Engineer: The target is an Asp23/Gls24 family envelope stress response protein from the Terrabacteria group, possibly one domain of it: MSGSIQITEAALASLIGLTAHEIPGVVGMAPANLKEGLSRVLGRANVSDGVVIGKDGGKFTADLYIVAAYGVNIPRVAENITERVQHIVKTQAGIDLAALRVHAVGVQRV

The starting design is a 71-residue minibinder: GPPPRPSLRITYRRDGRLIEYIFYERGGLELEEFAQAVLEAIEDARPDDELAIRPDPEYREEIERVVARLQ

Co-folded model of the target and the binder:
């Protein structure tokens, strides 16, 4: 896996999205451009919604747009996401992300 | 309607990778929670991190004032 683009961007987005959904306090994901859609995220999102894969200098980057559970420590949830995503993407896809950005775009009472 | 409340960006380079947390007012954080996020980032920083804390310029002084109060 070293030094190749063996994973598709779609597969990478799905891997990242599944990983983020496993983090306690993450209720769902939505792109930031869904202004009025924040309240509707839970009913429609698939696991790769809210994951945007890009490239910088030939390396992958990822932007994650999360909705957190009401009352959780959102900065801590974001830190947990980045630690787990970086680990999983490296170990399962062999990729070091050049950038990883977590956007906390909403809260949802559960 | 009125513009959203200020966002906060916390950026660092760790192990040669850019890590960024972006928080929006509509993300459920109050101003004191933004300030706590800043303090936690400072506490968790490693010596080699290139930490940058960038509150929305419109509300920067208020966020910095709350951070100072909580220390």
């Amino acid at each position: 896996m070293s030094g190749s683009i063996q994973i598709t961007e779609a597969a990478l987005a799905s891997l990242i999205g599944l990983t983020a959904h496993e983090i306690p306090g993450v209720v769902g994901m939505a792109p930031a451009n869904l202004k009025e859609g924040l309240s509707r995220v839970l009913g429609r999102a698939n696991v790769s919604d809210g994951v945007v894969i890009g490239k910088d200098g030939g390396k992958f980057t990822a932007d994650l747009y999360i909705v957190a559970a009401y009352g959780v420590n959102i900065p801590r949830v974001a830190e947990n996401i980045t630690e787990r995503v970086q680990h999983i993407v490296k170990t399962q896809a062999g990729i070091d992300l050049a950038a990883l950005r977590v956007h906390a775009v909403g809260v949802q009472r559960v | 309607g009125p513009p959203p409340r200020p966002s906060l960006r916390i950026t660092y380079r760790r192990d040669g990778r850019l890590i960024e947390y972006i928080f929006y007012e509509r993300g459920g954080l109050e101003l004191e929670e933004f300030a706590q996020a800043v303090l936690e980032a400072i506490e968790d920083a490693r010596p080699d991190d290139e930490l940058a804390i960038r509150p929305d310029p419109e509300y920067r002084e208020e966020i910095e004032r709350v951070v100072a109060r909580l220390q």

Where does it sit?

Analyst: All structures and binding changes here are computational predictions, not observations. The binder's second strand pairs with the backbone of target Leu100, Val102 and Ala104. Its side chains reach target Arg101 and His103 on one face, and the target helix carrying Ile74, Pro75, Ala78 and Glu79 on the other. The binder's first helix lies against target Pro75.

Engineer: What does E20S do in the first round?

Analyst: The modelled interface deteriorates sharply. Binder Glu20, on the pairing strand, lies along target Arg101 and forms a salt bridge with it. With serine, the binder has no reliable placement, perhaps because so short a side chain cannot cover the arginine. The starting design remains the parent sequence.

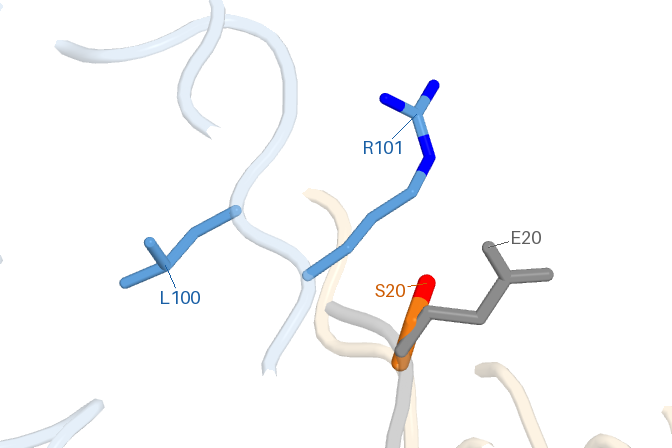
E20S overlaid on the parent's pose near target Leu100 and Arg101, with the old side chain gray, the new one orange and target residues blue. Each close-up shows one of several predicted models, with close polar atoms joined by dashes; the text goes by what most predictions agree on, which may be fewer bonds.

Engineer: And Y21L together with F34I?

Analyst: The modelled interface improves greatly, and this becomes the parent sequence. Binder Tyr21 touched target Ala78, Glu79 and Thr82, hydrogen bonding to the last. In a shifted pose, Leu21 nestles among target Ile74, Pro75, Ala78 and Val102, a nonpolar patch that plausibly suits leucine. Binder Arg14 gains a salt bridge to target Glu79, while binder Arg17 loses one to target Asp96. Neither residue at binder position 34 makes lasting target contact, but the two changes cannot be credited separately.

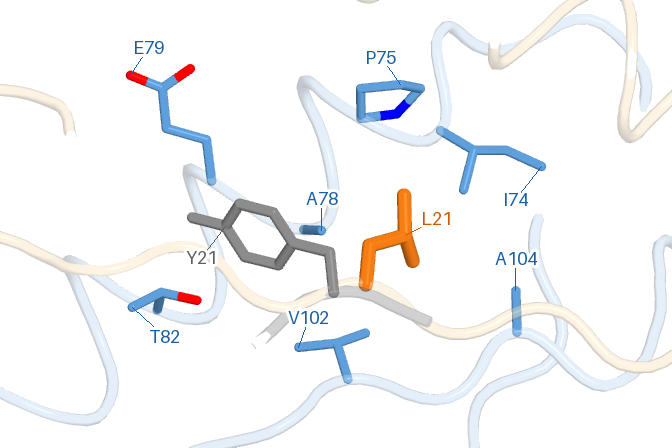
Y21L among target Ile74, Pro75, Ala78, Glu79, Thr82 and Val102.

Engineer: What about R14I with I19Y?

Analyst: The modelled interface deteriorates, so neither is kept. On the binder's first strand, Ile14 touches target Glu79, Thr82 and Glu83 but cannot make arginine's salt bridge. On the second, Tyr19 gives up isoleucine's contacts with target Ala78 and Glu79, reaching Leu100 and hydrogen bonding to Gln86. Either loss could outweigh the gains.

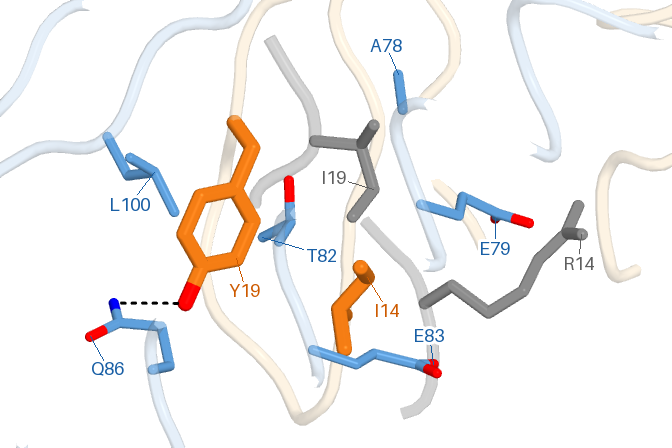
R14I and I19Y beside target Ala78, Glu79, Thr82, Glu83, Gln86 and Leu100.

Engineer: How does E43R fare?

Analyst: The modelled interface is essentially unchanged, and the parent sequence stays. This position on the binder's first helix has no persistent target contact with either charge, which may explain the indifference.

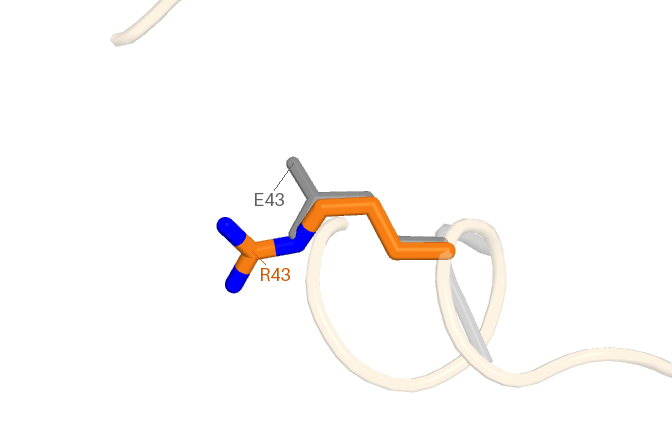
E43R, with no target residue near enough to draw.

Engineer: What happens with E20L?

Analyst: It makes the modelled interface deteriorate. Binder Leu20 still rests on target Arg101 and keeps the backbone hydrogen bond to target Val102, but the salt bridge is gone. A wholly nonpolar side chain may be a poor neighbour for arginine's charged tip. The binder keeps Glu20.

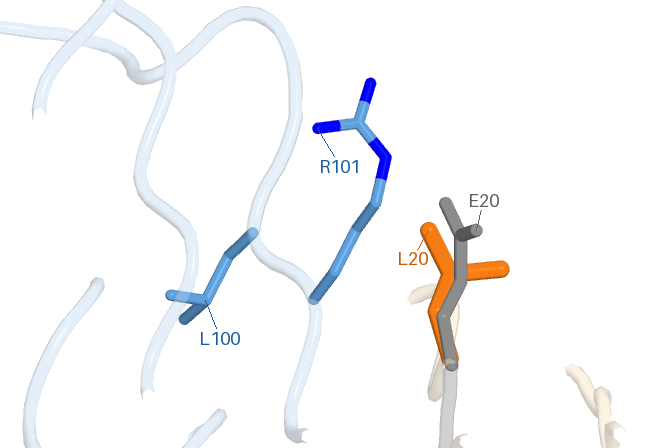
E20L next to target Leu100 and Arg101.

Engineer: And A41F, on the binder's first helix?

Analyst: The modelled interface deteriorates here, and alanine stays. Both side chains touch target Pro75, so the ring adds no partner, while neighbouring binder Glu40 loses contact with target Asn73. The extra bulk probably disturbs how the helix sits.

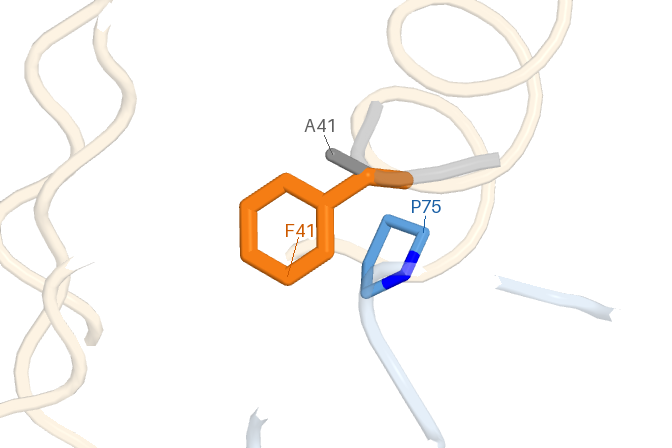
A41F beside target Pro75.

Engineer: What does I22V give?

Analyst: No appreciable difference in the modelled interface, so the parent sequence keeps isoleucine. Valine preserves this strand position's backbone bonds to target Val102 and Ala104 and its contact with target His103. Both are branched residues that favor strands, and the extra methyl group appears dispensable.

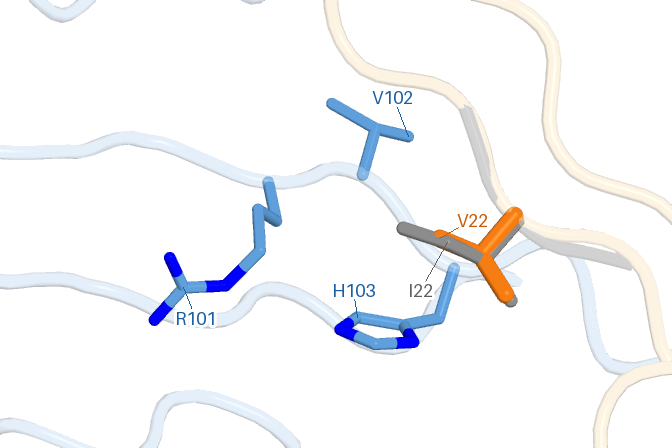
I22V opposite target Arg101, Val102 and His103.

Engineer: How about A37W?

Analyst: The modelled interface deteriorates severely, and the change is dropped. Ala37, on the binder's first helix, sits against target Pro75. Tryptophan also reaches target Ile74, but binder Ile19 loses target Ala78 and binder Leu29 loses target Val105. The large ring may act as a wedge, loosening the packing elsewhere.

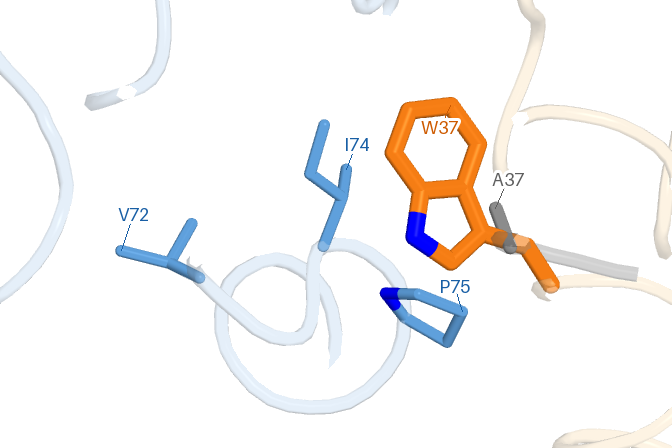
A37W near target Val72, Ile74 and Pro75.

Engineer: What follows from L21E?

Analyst: A large deterioration of the modelled interface, so leucine stays. Binder Glu21 makes a backbone bond to target Val102 but loses leucine's packing against target Ile74, Pro75, Ala78 and Val102. The binder shifts, and its Arg14 loses the salt bridge to target Glu79. The likely cause is the cost of burying a charge in a nonpolar patch.

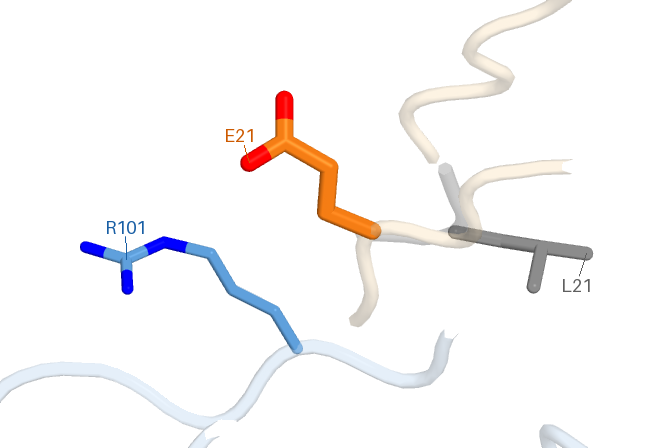
L21E near target Arg101, with the parent overlaid on the new pose.

Engineer: And F23W, further along that strand?

Analyst: The modelled interface deteriorates steeply. Tryptophan touches target Ile74 and Ala104 just as phenylalanine does, yet binder Leu21 loses target Val102 and binder Ile19 loses target Ala78. This suggests the wider ring fits only by displacing its neighbours. The binder retains Phe23.

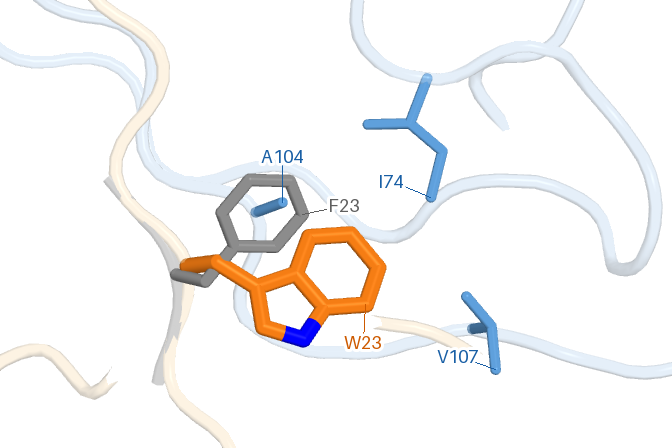
F23W among target Ile74, Ala104 and Val107.

Engineer: What does Y12L do?

Analyst: The modelled interface improves, making this the parent sequence. Tyr12, on the binder's first strand, hydrogen bonded to target Glu79 and the backbone of Pro75, whereas leucine has no consistent target contact. Elsewhere, binder Arg17 meets target Thr82, binder Glu33 meets target Tyr70, and binder Gly27 gains a backbone bond to target Val107. Removing the tyrosine may let the binder settle more favorably, at the price of two hydrogen bonds.

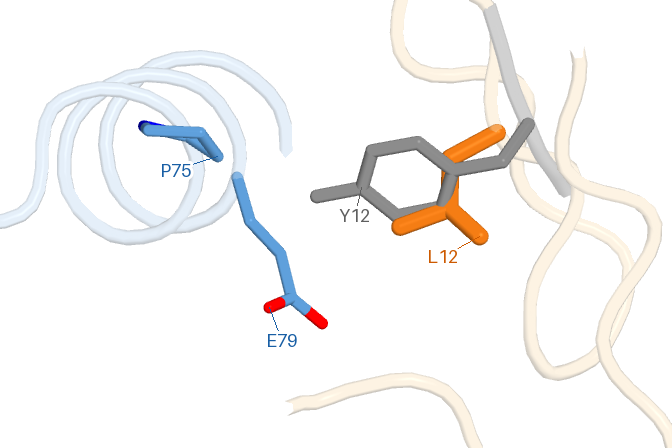
Y12L near target Pro75 and Glu79.

Engineer: What about L21Y combined with Y24E?

Analyst: The modelled interface deteriorates drastically, and both are discarded. In the parent sequence, Leu21 fills the nonpolar patch, while Tyr24 lies over target His103 and Val105 and hydrogen bonds to the histidine. The variant cannot be placed with confidence, so its contacts are unknown. Crowding at binder position 21, losing the ring at 24, or both could be responsible.

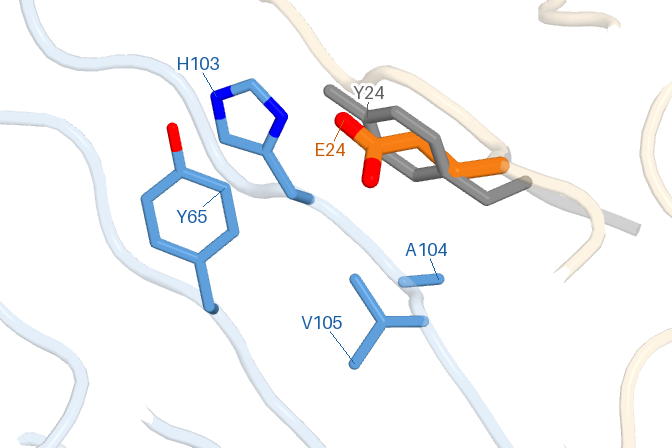
Y24E by target Tyr65, His103, Ala104 and Val105.

Engineer: How does E20L behave in this parent sequence?

Analyst: This time the modelled interface deteriorates heavily, and glutamate stays. Binder Glu20 touches target Arg101 and pairs with the Val102 backbone, while the leucine variant finds no dependable binding position. This parent shows no salt bridge there, so losing that bridge cannot be leucine's whole problem.

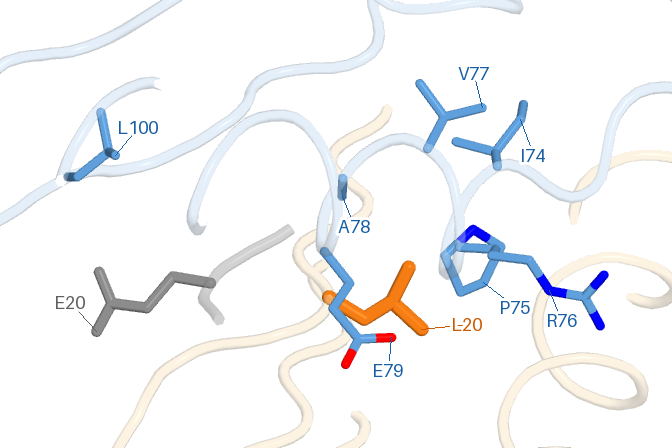
E20L overlaid on the parent's pose, with target Ile74 through Glu79 and Leu100.

Engineer: And E43R in this background?

Analyst: The modelled interface holds about level, and the change is not kept. Binder Glu43 has no regular target partner, whereas arginine comes near target Arg76. The like charges seem to cost little, perhaps because both side chains are flexible.

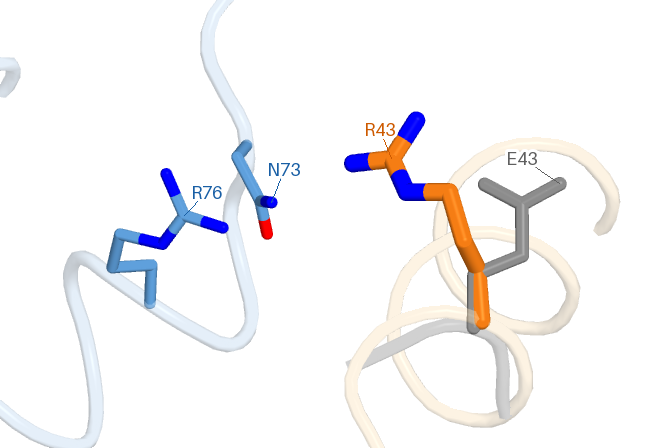
E43R near target Asn73 and Arg76.

Engineer: What comes of S7V?

Analyst: The modelled interface improves, and Val7 joins the parent sequence. Neither serine nor valine at this position on the binder's first strand stays in touch with the target, so contacts do not explain the gain. Valine's preference for strands might steady the binder's own sheet.

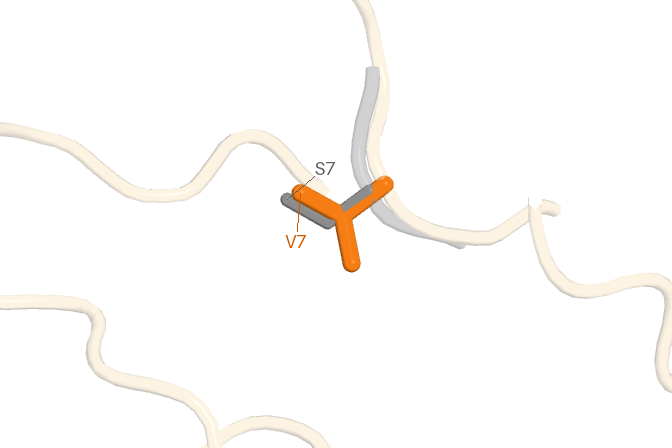
S7V, with no target residue within drawing range.

Engineer: How does L21V compare?

Analyst: It leaves the modelled interface much as it was, and leucine is retained. Of leucine's four target partners, valine keeps only Ala78, but binder Phe23 picks up target Pro75. That may compensate for the smaller nonpolar side chain.

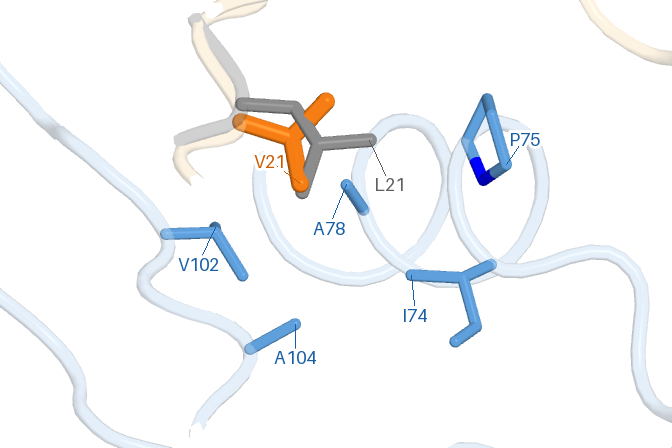
L21V among target Ile74, Pro75, Ala78, Val102 and Ala104.

Engineer: And E20Y?

Analyst: The modelled interface is about the same, so Glu20 remains in the binder. Tyrosine keeps both the contact with target Arg101 and the backbone bond to target Val102. Since serine and leucine fare badly, the position may need a long side chain with a polar tip, charged or not.

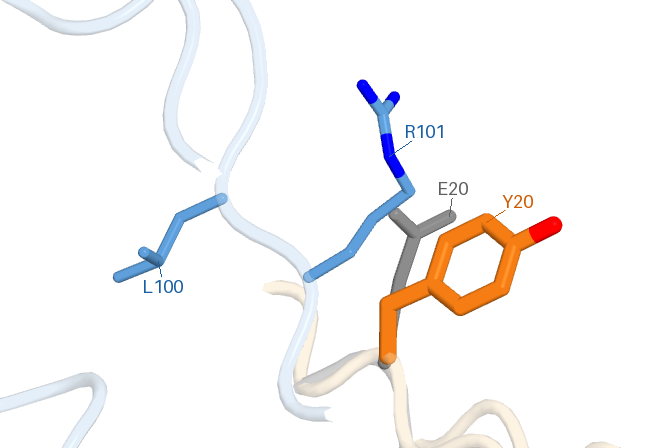
E20Y alongside target Leu100 and Arg101.

Engineer: What is the effect of E40D?

Analyst: The modelled interface neither improves nor deteriorates noticeably, and the parent sequence stands. On the binder's first helix, aspartate keeps glutamate's contact with target Asn73 and adds Pro75. Meanwhile binder Tyr24 and Gly27 lose backbone bonds to target Ala104 and Val107, so gains and losses may cancel.

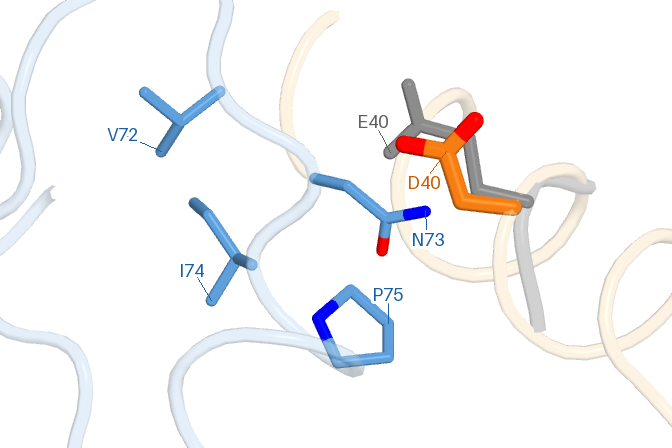
E40D beside target Val72, Asn73, Ile74 and Pro75.

Engineer: Which design is best overall?

Analyst: The one carrying S7V, Y12L, Y21L and F34I, whose interface is confidently predicted and greatly improved over the start: GPPPRPVLRITLRRDGRLIELIFYERGGLELEEIAQAVLEAIEDARPDDELAIRPDPEYREEIERVVARLQ

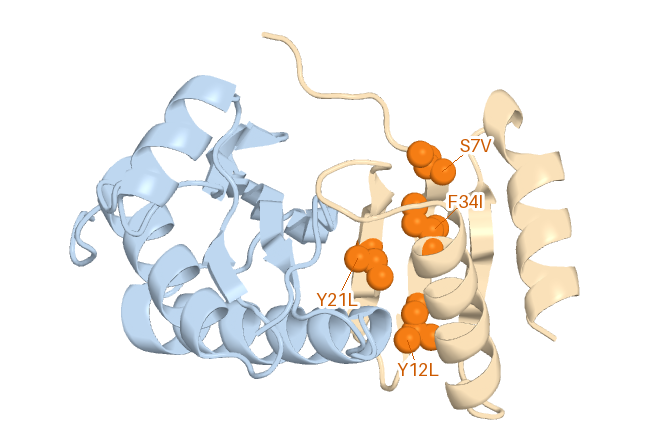
The final complex, with the target pale blue, the binder pale orange and side chains differing from the start as orange spheres.

Engineer: So what does this target want from a binder?

Analyst: The predictions favor a strand, binder positions 20 to 24, paired with the backbone of target Val102 and Ala104. On one face, they favor leucine or valine at 21 and phenylalanine at 23 against the nonpolar patch around target Ile74, Pro75 and Ala78. On the other, they favor glutamate or tyrosine at 20 along target Arg101, and isoleucine or valine at 22 against target His103. The best design also keeps Tyr24 over target His103 and Arg14 paired with target Glu79, though neither is tested alone.

Alanine is preferred at binder positions 37 and 41, facing target Pro75, and binder Val7 and Leu12 help without lasting target contact. The predictions argue against a negative charge at binder position 21, serine or leucine at 20, tryptophan at 23, and large rings at 37 or 41.